Editing a nanobody against a STAS/SEC14 domain-containing protein

The target is a STAS/SEC14 domain-containing protein from Bacteroidota.

Target sequence: MEKKAHITKIVDDHILYFRFLKGNALENYQVGLQECKDNMALPNVDVIVVVVEDDNTMFNKEMQDIWIMTGDLADQNGLVKWGVVVPSLAKEITIQYLVQGGQDGDRNYEHFISTDEEEVIAWAKSK

Starting nanobody, numbered sequentially along the chain: EVQLQASGGGFVQPGGSLRLSCAASGATSSIYAMGWFRQAPGKEREFVSAIYKEDGDEHYYADSVKGRFTISRDNSKNTVYLQMNSLRAEDTATYYCAWFSRDRWSPTRLYWGQGTQVTVSS

Predicted starting complex, target first:
Amino acid sequence: MEKKAHITKIVDDHILYFRFLKGNALENYQVGLQECKDNMALPNVDVIVVVVEDDNTMFNKEMQDIWIMTGDLADQNGLVKWGVVVPSLAKEITIQYLVQGGQDGDRNYEHFISTDEEEVIAWAKSK
Amino acid sequence: EVQLQASGGGFVQPGGSLRLSCAASGATSSIYAMGWFRQAPGKEREFVSAIYKEDGDEHYYADSVKGRFTISRDNSKNTVYLQMNSLRAEDTATYYCAWFSRDRWSPTRLYWGQGTQVTVSS
Repeated sequence: MEKKAHITKIVDDHILYFRFLKGNALENYQVGLQECKDNMALPNVDVIVVVVEDDNTMFNKEMQDIWIMTGDLADQNGLVKWGVVVPSLAKEITIQYLVQGGQDGDRNYEHFISTDEEEVIAWAKSK
Repeated sequence: EVQLQASGGGFVQPGGSLRLSCAASGATSSIYAMGWFRQAPGKEREFVSAIYKEDGDEHYYADSVKGRFTISRDNSKNTVYLQMNSLRAEDTATYYCAWFSRDRWSPTRLYWGQGTQVTVSS
């Protein structure tokens, strides 16, 4: 059985939920980016939640660029919120930097990052 | 409002050492992590190191500085430190401290201090 790289679903009819399962291959991130692109174009989707399970993978330049491009797509599709569940506080700082748009960060969406998935989901559903 | 004061930059020869510090003041109750980024002229700002305010002594380092830089904190002063040893010319940059805040039901935020210049040259 091939290792499943991620889970994608729509929660509450308007939240794109995307879960990166444990893995470290760049192609898993590239497939995930394409799925995010396709699902962000759906007319009802205006919130994204990304869950990162893998604590052992350092984000190389290419992976960081994928996070930045995902933010670009979120703005282009008019998303209003981006929540991220991180596997540990150790990952949180790099992901915060990337989700806000890196150095030049000027994003139209709000964002929220925590190790607590229930907290992030509740935030994503709040008005 | 939260304010960050970074200090400790300077001019040093290759192989030398510097210690940066960054103190946070103001409404610091929502701060959960502090860190360092750096930016060389003409380059993007890049992550250097980070430490969490309340959770253990977990430390993060960019690969380029592992083994040479050590981050630490003094929570009683809301201050983070970066000990930079075995400095190289490529470490020359403006170093920015950053802190990370989170309130329940509020967006997570990244705040920057003013930069401090580190110059490594013969």

All structures and binding effects described here are computed, and none has been measured.

1. What do Y52R in the binder's CDR2 and W105T in its CDR3 do to a starting design that has no reliable pose, and so no contacts to assign? Prediction: the modelled interaction is about unchanged. R52 rests against target L89, while T105 finds no consistent partner. The starting design remains the current lead.

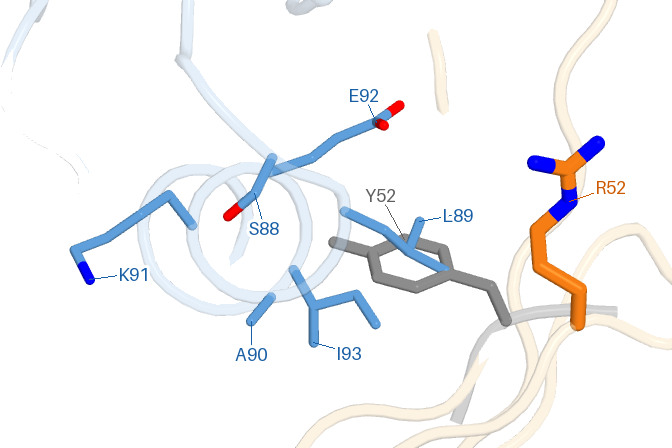
Y52R near target L89, E92 and I93, with the old side chain in gray, the new one in orange and target residues in blue. Throughout, dashed lines are the polar contacts of just the one model drawn; only those that persist from model to model count as bonds in the text.

2. What about A50M, which lengthens a small CDR2 side chain whose partners are likewise unknown? Prediction: a loss. The variant still has no dependable placement on the target, so contacts cannot explain the result. A50 stays.

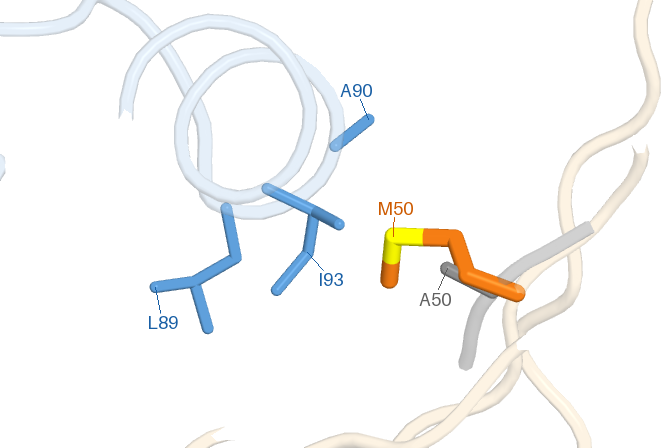
A50M with target L89, A90 and I93.

3. How does the binder respond to R109Y, which exchanges a flexible, positive CDR3 side chain, also without known contacts, for an aromatic ring? Prediction: a large gain. A credible pose emerges, with Y109 packed against H111 on a target strand. A flat ring probably suits the histidine and helps settle the loop. This variant becomes the current lead.

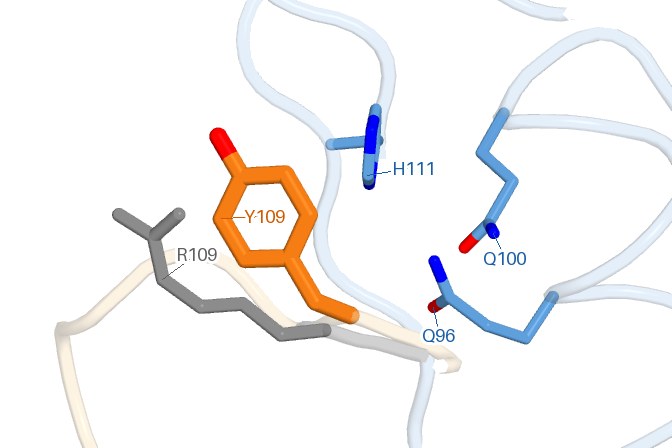
R109Y with target Q96, Q100 and H111.

4. What happens with R102L and L110P, both in CDR3? Binder R102 forms salt bridges with target E92 and E119 and a hydrogen bond to S114. Binder L110 lies against target I93 and Y97, its backbone bonded to Q100. Prediction: the pair greatly destabilizes the complex, and no convincing pose remains. Leucine cannot pair with acids, and proline restricts the backbone and lacks an amide hydrogen, so either could be responsible. Neither is kept.

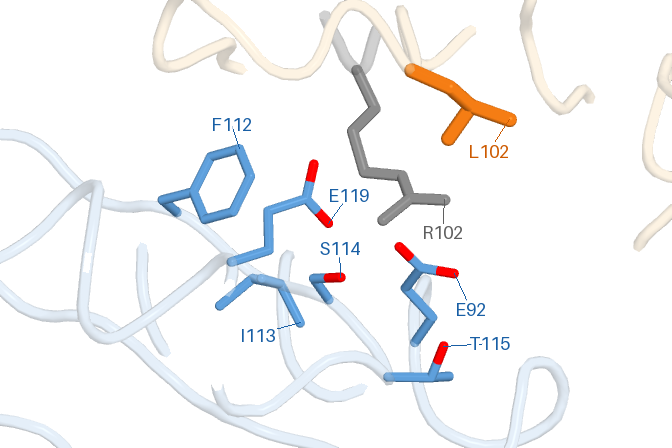
R102L, laid onto the current lead's pose, with target E92, F112, S114 and E119.

5. Next come E58D in CDR2 and P107G in CDR3. Binder E58 only grazes target L89, while P107 packs against target E110; what follows from shrinking both? Prediction: the modelled interaction gets stronger. D58 has no persistent contact, and G107 lightly brushes target H111, F112 and W123. Glycine may let the loop lie more comfortably along the strand, though the edits cannot be credited separately. Both enter the current lead.

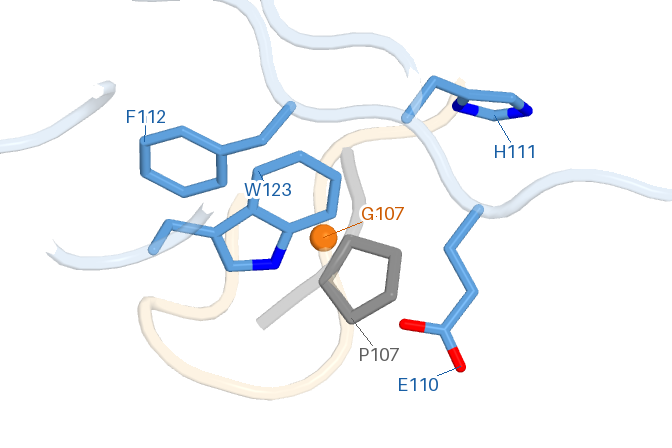
P107G with target E110, H111, F112 and W123.

6. What do F100Y and T108D bring to CDR3? Binder F100 rests on target E92, I93 and Q96. T108 hydrogen-bonds to target Q96, H111 and the backbone of I113, and packs against F112. Prediction: a large loss. Y100 keeps the packing and adds a bond to Q96, but D108 retains only its backbone bonds to Q96 and H111. Binder Y32 and A50 gain contacts with E92 and I93 respectively, as Y52 gives up its bond to E92 and its packing on I93. The looser hold on the strand is a plausible cause, although Y100 may contribute. The current lead stands.

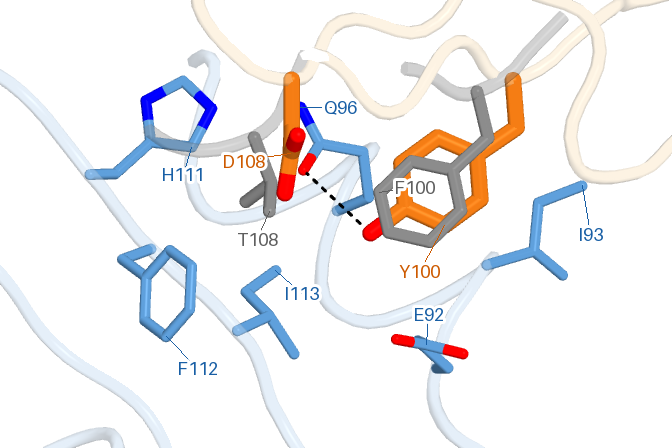
T108D and F100Y with target E92, I93, Q96, H111, F112 and I113.

7. How do R102Y and L110I fare together? In the current lead, binder R102 reaches target E92, E119, S114 and the I113 backbone, while L110 covers I93 and Y97 and bonds to Q100. Prediction: binding weakens sharply, and the pose becomes uncertain. Tyrosine cannot supply the salt bridges, and isoleucine branches closer to the backbone than leucine, which may alter the fit. Their shares of the effect are unknown, and both are dropped.

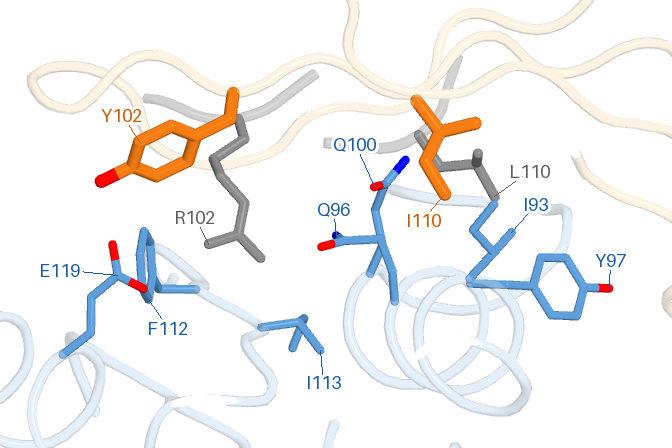
R102Y and L110I, laid onto the current lead's pose, with target I93, Y97, Q100, I113 and E119.

8. What comes of replacing binder tyrosines with Y32D in CDR1 and Y52V in CDR2? Y32 just reaches target L89 and E92. Y52 packs against L89 and I93 and hydrogen-bonds to E92 and the L89 backbone. Prediction: the edits destabilize the complex. D32 has no lasting contact, and V52 keeps only the packing on L89. Valine's shorter reach may matter, as may placing an acid near E92. Both tyrosines stay.

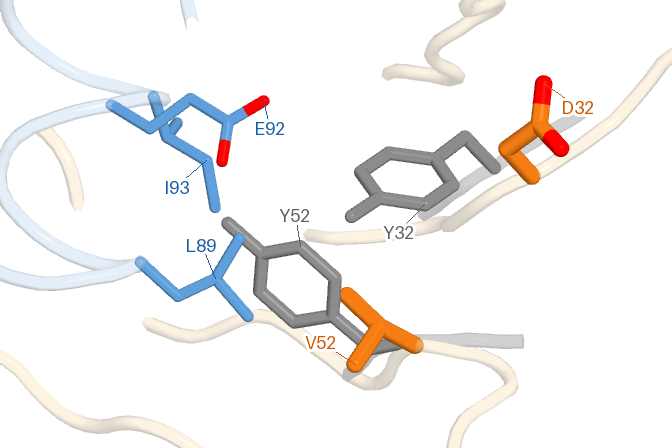
Y52V and Y32D with target L89, E92 and I93.

9. What does Y52R do alone, now that binder Y52 has a defined seat against target L89, E92 and I93? Prediction: the modelled interaction gets weaker. R52 packs on L89 and forms a salt bridge with E92, but the bond to the L89 backbone is gone, and neither position 52 nor binder L110 now packs on I93. The charge pair apparently does not make up for the ring's fit against this helix. Y52 is retained.

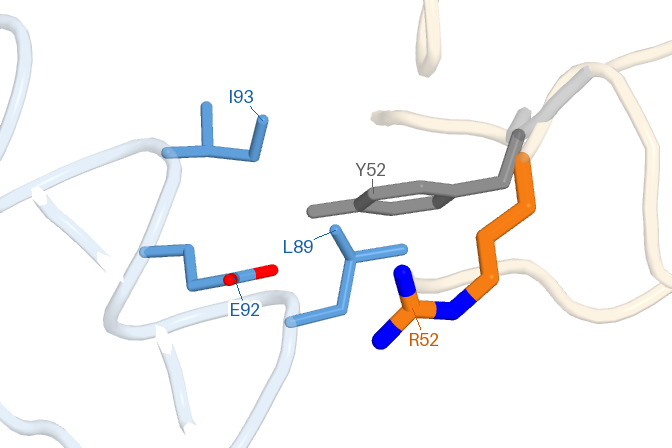
Y52R with target L89, E92 and I93.

10. Suppose Y109E and L110R put charges into CDR3, where binder Y109 meets target H111 and L110 meets I93, Y97 and Q100. What results? Prediction: a large loss, with no trustworthy pose. Both positions serve in packing, and charged groups are costly to shield from water, so either edit could upset the fit. The current lead is unchanged.

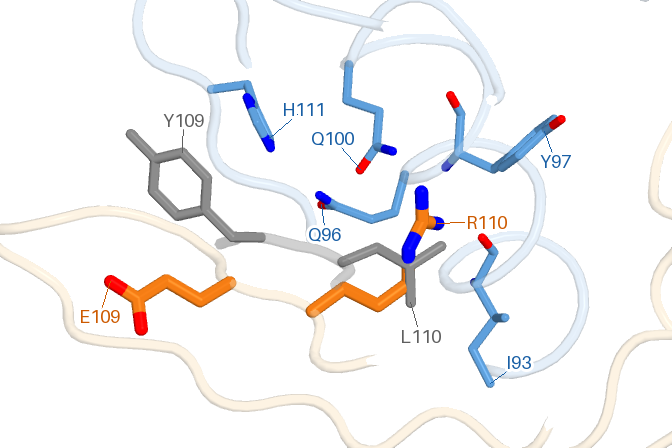
L110R and Y109E with target I93, Y97, Q100 and H111.

11. Binder Y52 combines packing on target L89 and I93 with hydrogen bonds to L89 and E92. What does Y52N, with its small polar amide, make of this site? Prediction: it weakens binding. N52 makes only glancing contact with L89. As with valine and arginine, the likely shortcoming is the absence of a broad ring carrying a hydroxyl at its tip. The edit is set aside.

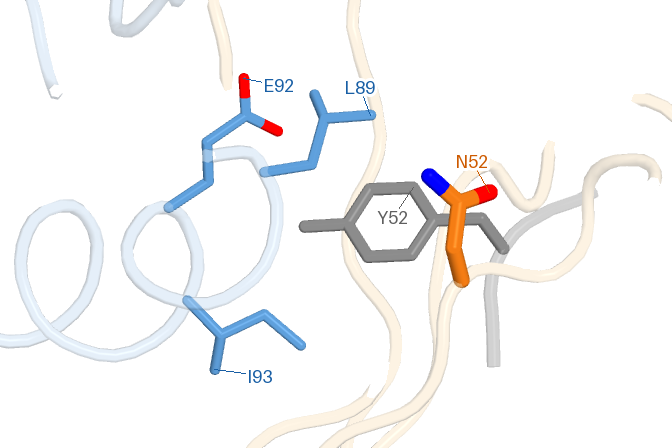
Y52N with target L89, E92 and I93.

12. What is the effect of Y109L, which offers a branched hydrophobic side chain where the binder's ring packs on target H111? Prediction: the complex is greatly destabilized and has no well-defined pose. Since arginine also leaves the pose unsettled, as does glutamate in a paired edit, the position seems to need tyrosine's particular shape or chemistry, beyond simple hydrophobicity. Y109 stays.

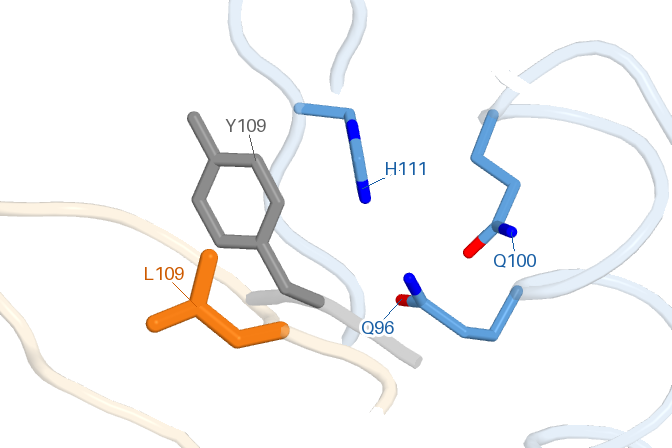
Y109L with target Q96, Q100 and H111.

13. And L110D alone, at the binder residue that packs against target I93 and Y97 and bonds through its backbone to Q100? Prediction: the modelled interaction gets much weaker, and the binder can no longer be placed reliably. Aspartate is close to leucine in shape, so the probable trouble is a charge pressed against a nonpolar patch. L110 is kept.

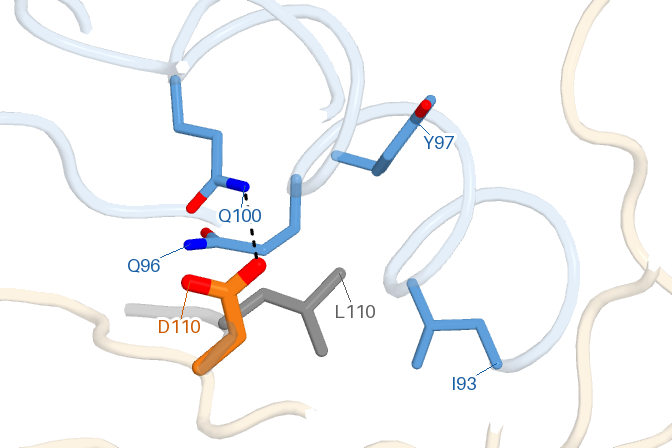
L110D with target I93, Q96, Y97 and Q100.

14. How much do W105K and G107I matter in CDR3, where binder W105 merely skims target W123, and G107 skims H111, F112 and W123? Prediction: a large loss that leaves the pose unresolved. Those faint contacts do little to explain it. Isoleucine may crowd the strand or forbid a backbone shape open to glycine, but a role for the lysine cannot be excluded. Neither edit goes forward.

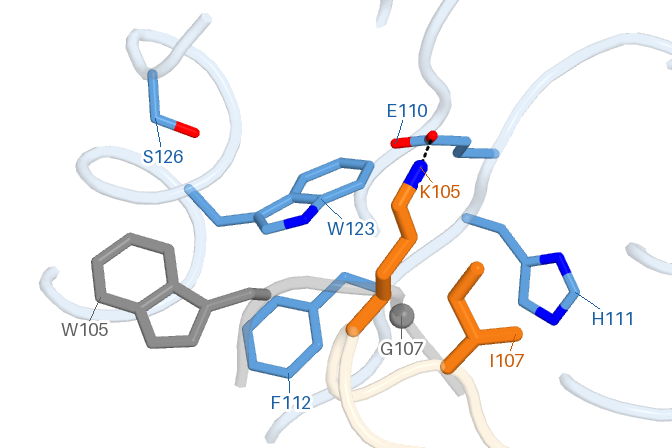
G107I and W105K with target E110, H111, F112 and W123.

15. Y32F removes a hydroxyl from CDR1, and T108S a methyl from CDR3. With binder Y32 at the fringe of target L89 and E92, and T108 engaging Q96, H111, F112 and I113, what is the effect? Prediction: binding weakens greatly. F32 packs on E92 and S108 keeps most of threonine's contacts, but the side-chain bond to Q96 disappears, as does binder Y52's bond to E92. Threonine's methyl may orient its hydroxyl, though Y32F could share the responsibility. The current lead stands.

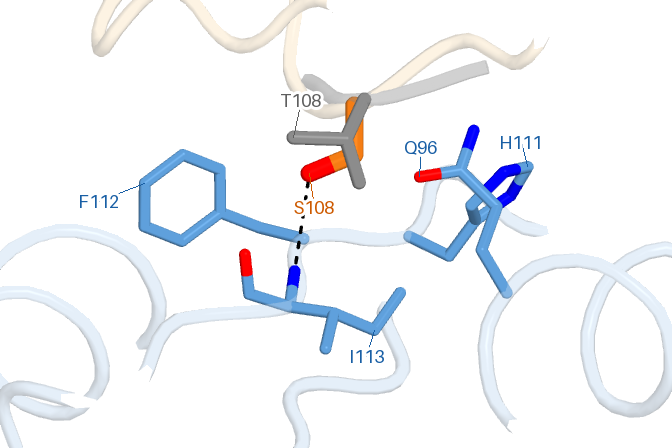
T108S with target Q96, H111, F112 and I113.

16. What does R102L do by itself, given binder R102's salt bridges to target E92 and E119 and its hydrogen bonds to I113 and S114? Prediction: a large loss. L102 packs on target F112 but makes none of those polar contacts. Binder R104 adds packing on E119, while Y52 and F100 slip off I93. This acidic site appears to need the positive charge, which would also fit both earlier replacements of R102. Arginine stays.

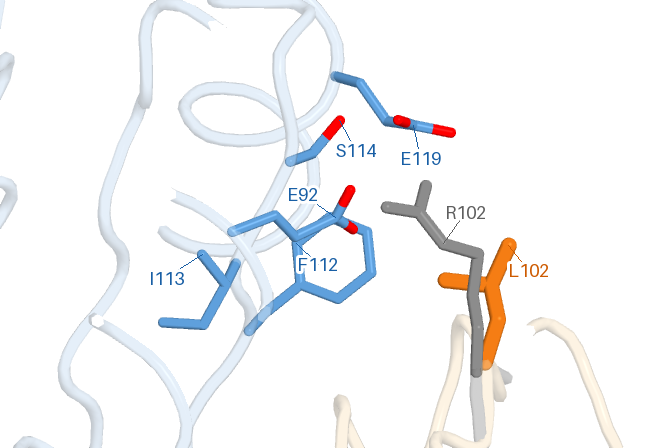
R102L with target E92, F112, I113, S114 and E119.

17. What follows when F100L and W105V trade CDR3 aromatics for smaller aliphatic residues? Binder F100 packs against target E92, I93 and Q96, and W105 is only marginally in touch with W123. Prediction: the edits stabilize the complex. L100 keeps E92 and Q96, and the V105 backbone hydrogen-bonds to W123. Binder A50 now meets I93, while Y52 loses that packing and its bond to E92. Less bulk may let the loop seat better, though neither edit is tested alone. Both join the current lead.

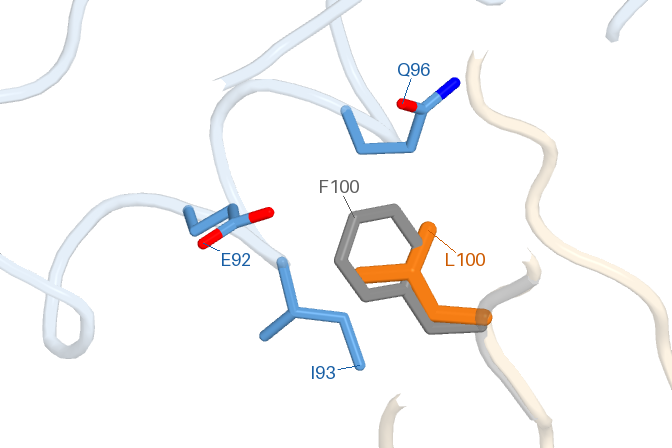
F100L with target E92, I93 and Q96.

18. What does R104G do in CDR3, where the binder's arginine lies against target E119 and forms a salt bridge with it? Prediction: the modelled interaction gets much weaker. G104 only brushes target F112 and W123. New packing of binder E44 on target K61, and of binder Y109 on target Q100, does not compensate. The missing charge pair is the likely cause, perhaps along with a floppier loop. R104 remains.

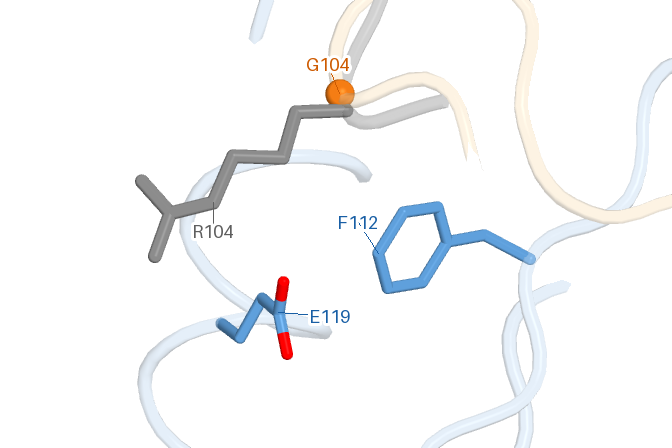
R104G with target F112 and E119.

The best design overall is variant 17, carrying E58D, F100L, W105V, P107G and R109Y. It shows a large predicted gain over the start and has a confidently modelled interface.

Final sequence: EVQLQASGGGFVQPGGSLRLSCAASGATSSIYAMGWFRQAPGKEREFVSAIYKEDGDDHYYADSVKGRFTISRDNSKNTVYLQMNSLRAEDTATYYCAWLSRDRVSGTYLYWGQGTQVTVSS

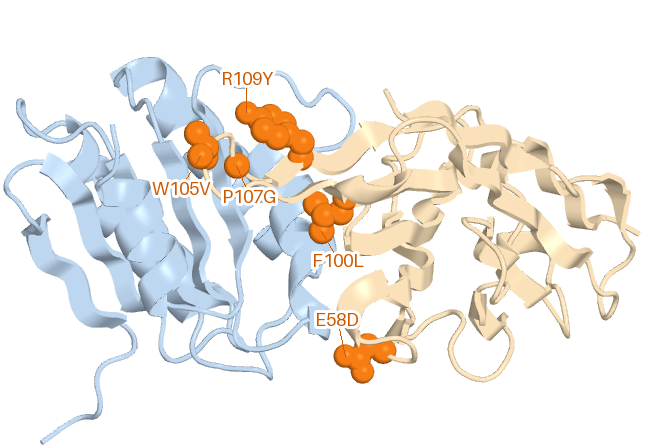
The whole final complex, with the target in pale blue, the binder in pale orange and side chains that differ from the start as orange spheres.

So what does this target want? Along its strand, the predictions favor binder tyrosine at 109 against target H111, and threonine at 108 bonding to the strand backbone and to nearby Q96. At the acidic patch around target E119, they favor arginine at both 102 and 104, with R102 also reaching target S114.

Against the helix running from target L89 to Q100, they favor leucine at binder 110 on I93 and Y97, and tyrosine at 52 on L89 and E92. The binder's framework extends this surface: F37 and F47 pack on I93, F37, R45 and W112 on Y97, and Y60 on L89 and A90, although none of these is varied. Smaller residues at binder 58, 100, 105 and 107 are also favored, but only on the evidence of paired edits.

The predictions argue against charge at binder 110, nonaromatic residues at 52 or 109, and removing either CDR3 arginine that meets E119. Less certainly, they discourage replacing T108 or putting bulk at 107. A new salt bridge or hydrogen bond offers no assurance of a predicted gain when it comes at the expense of existing packing.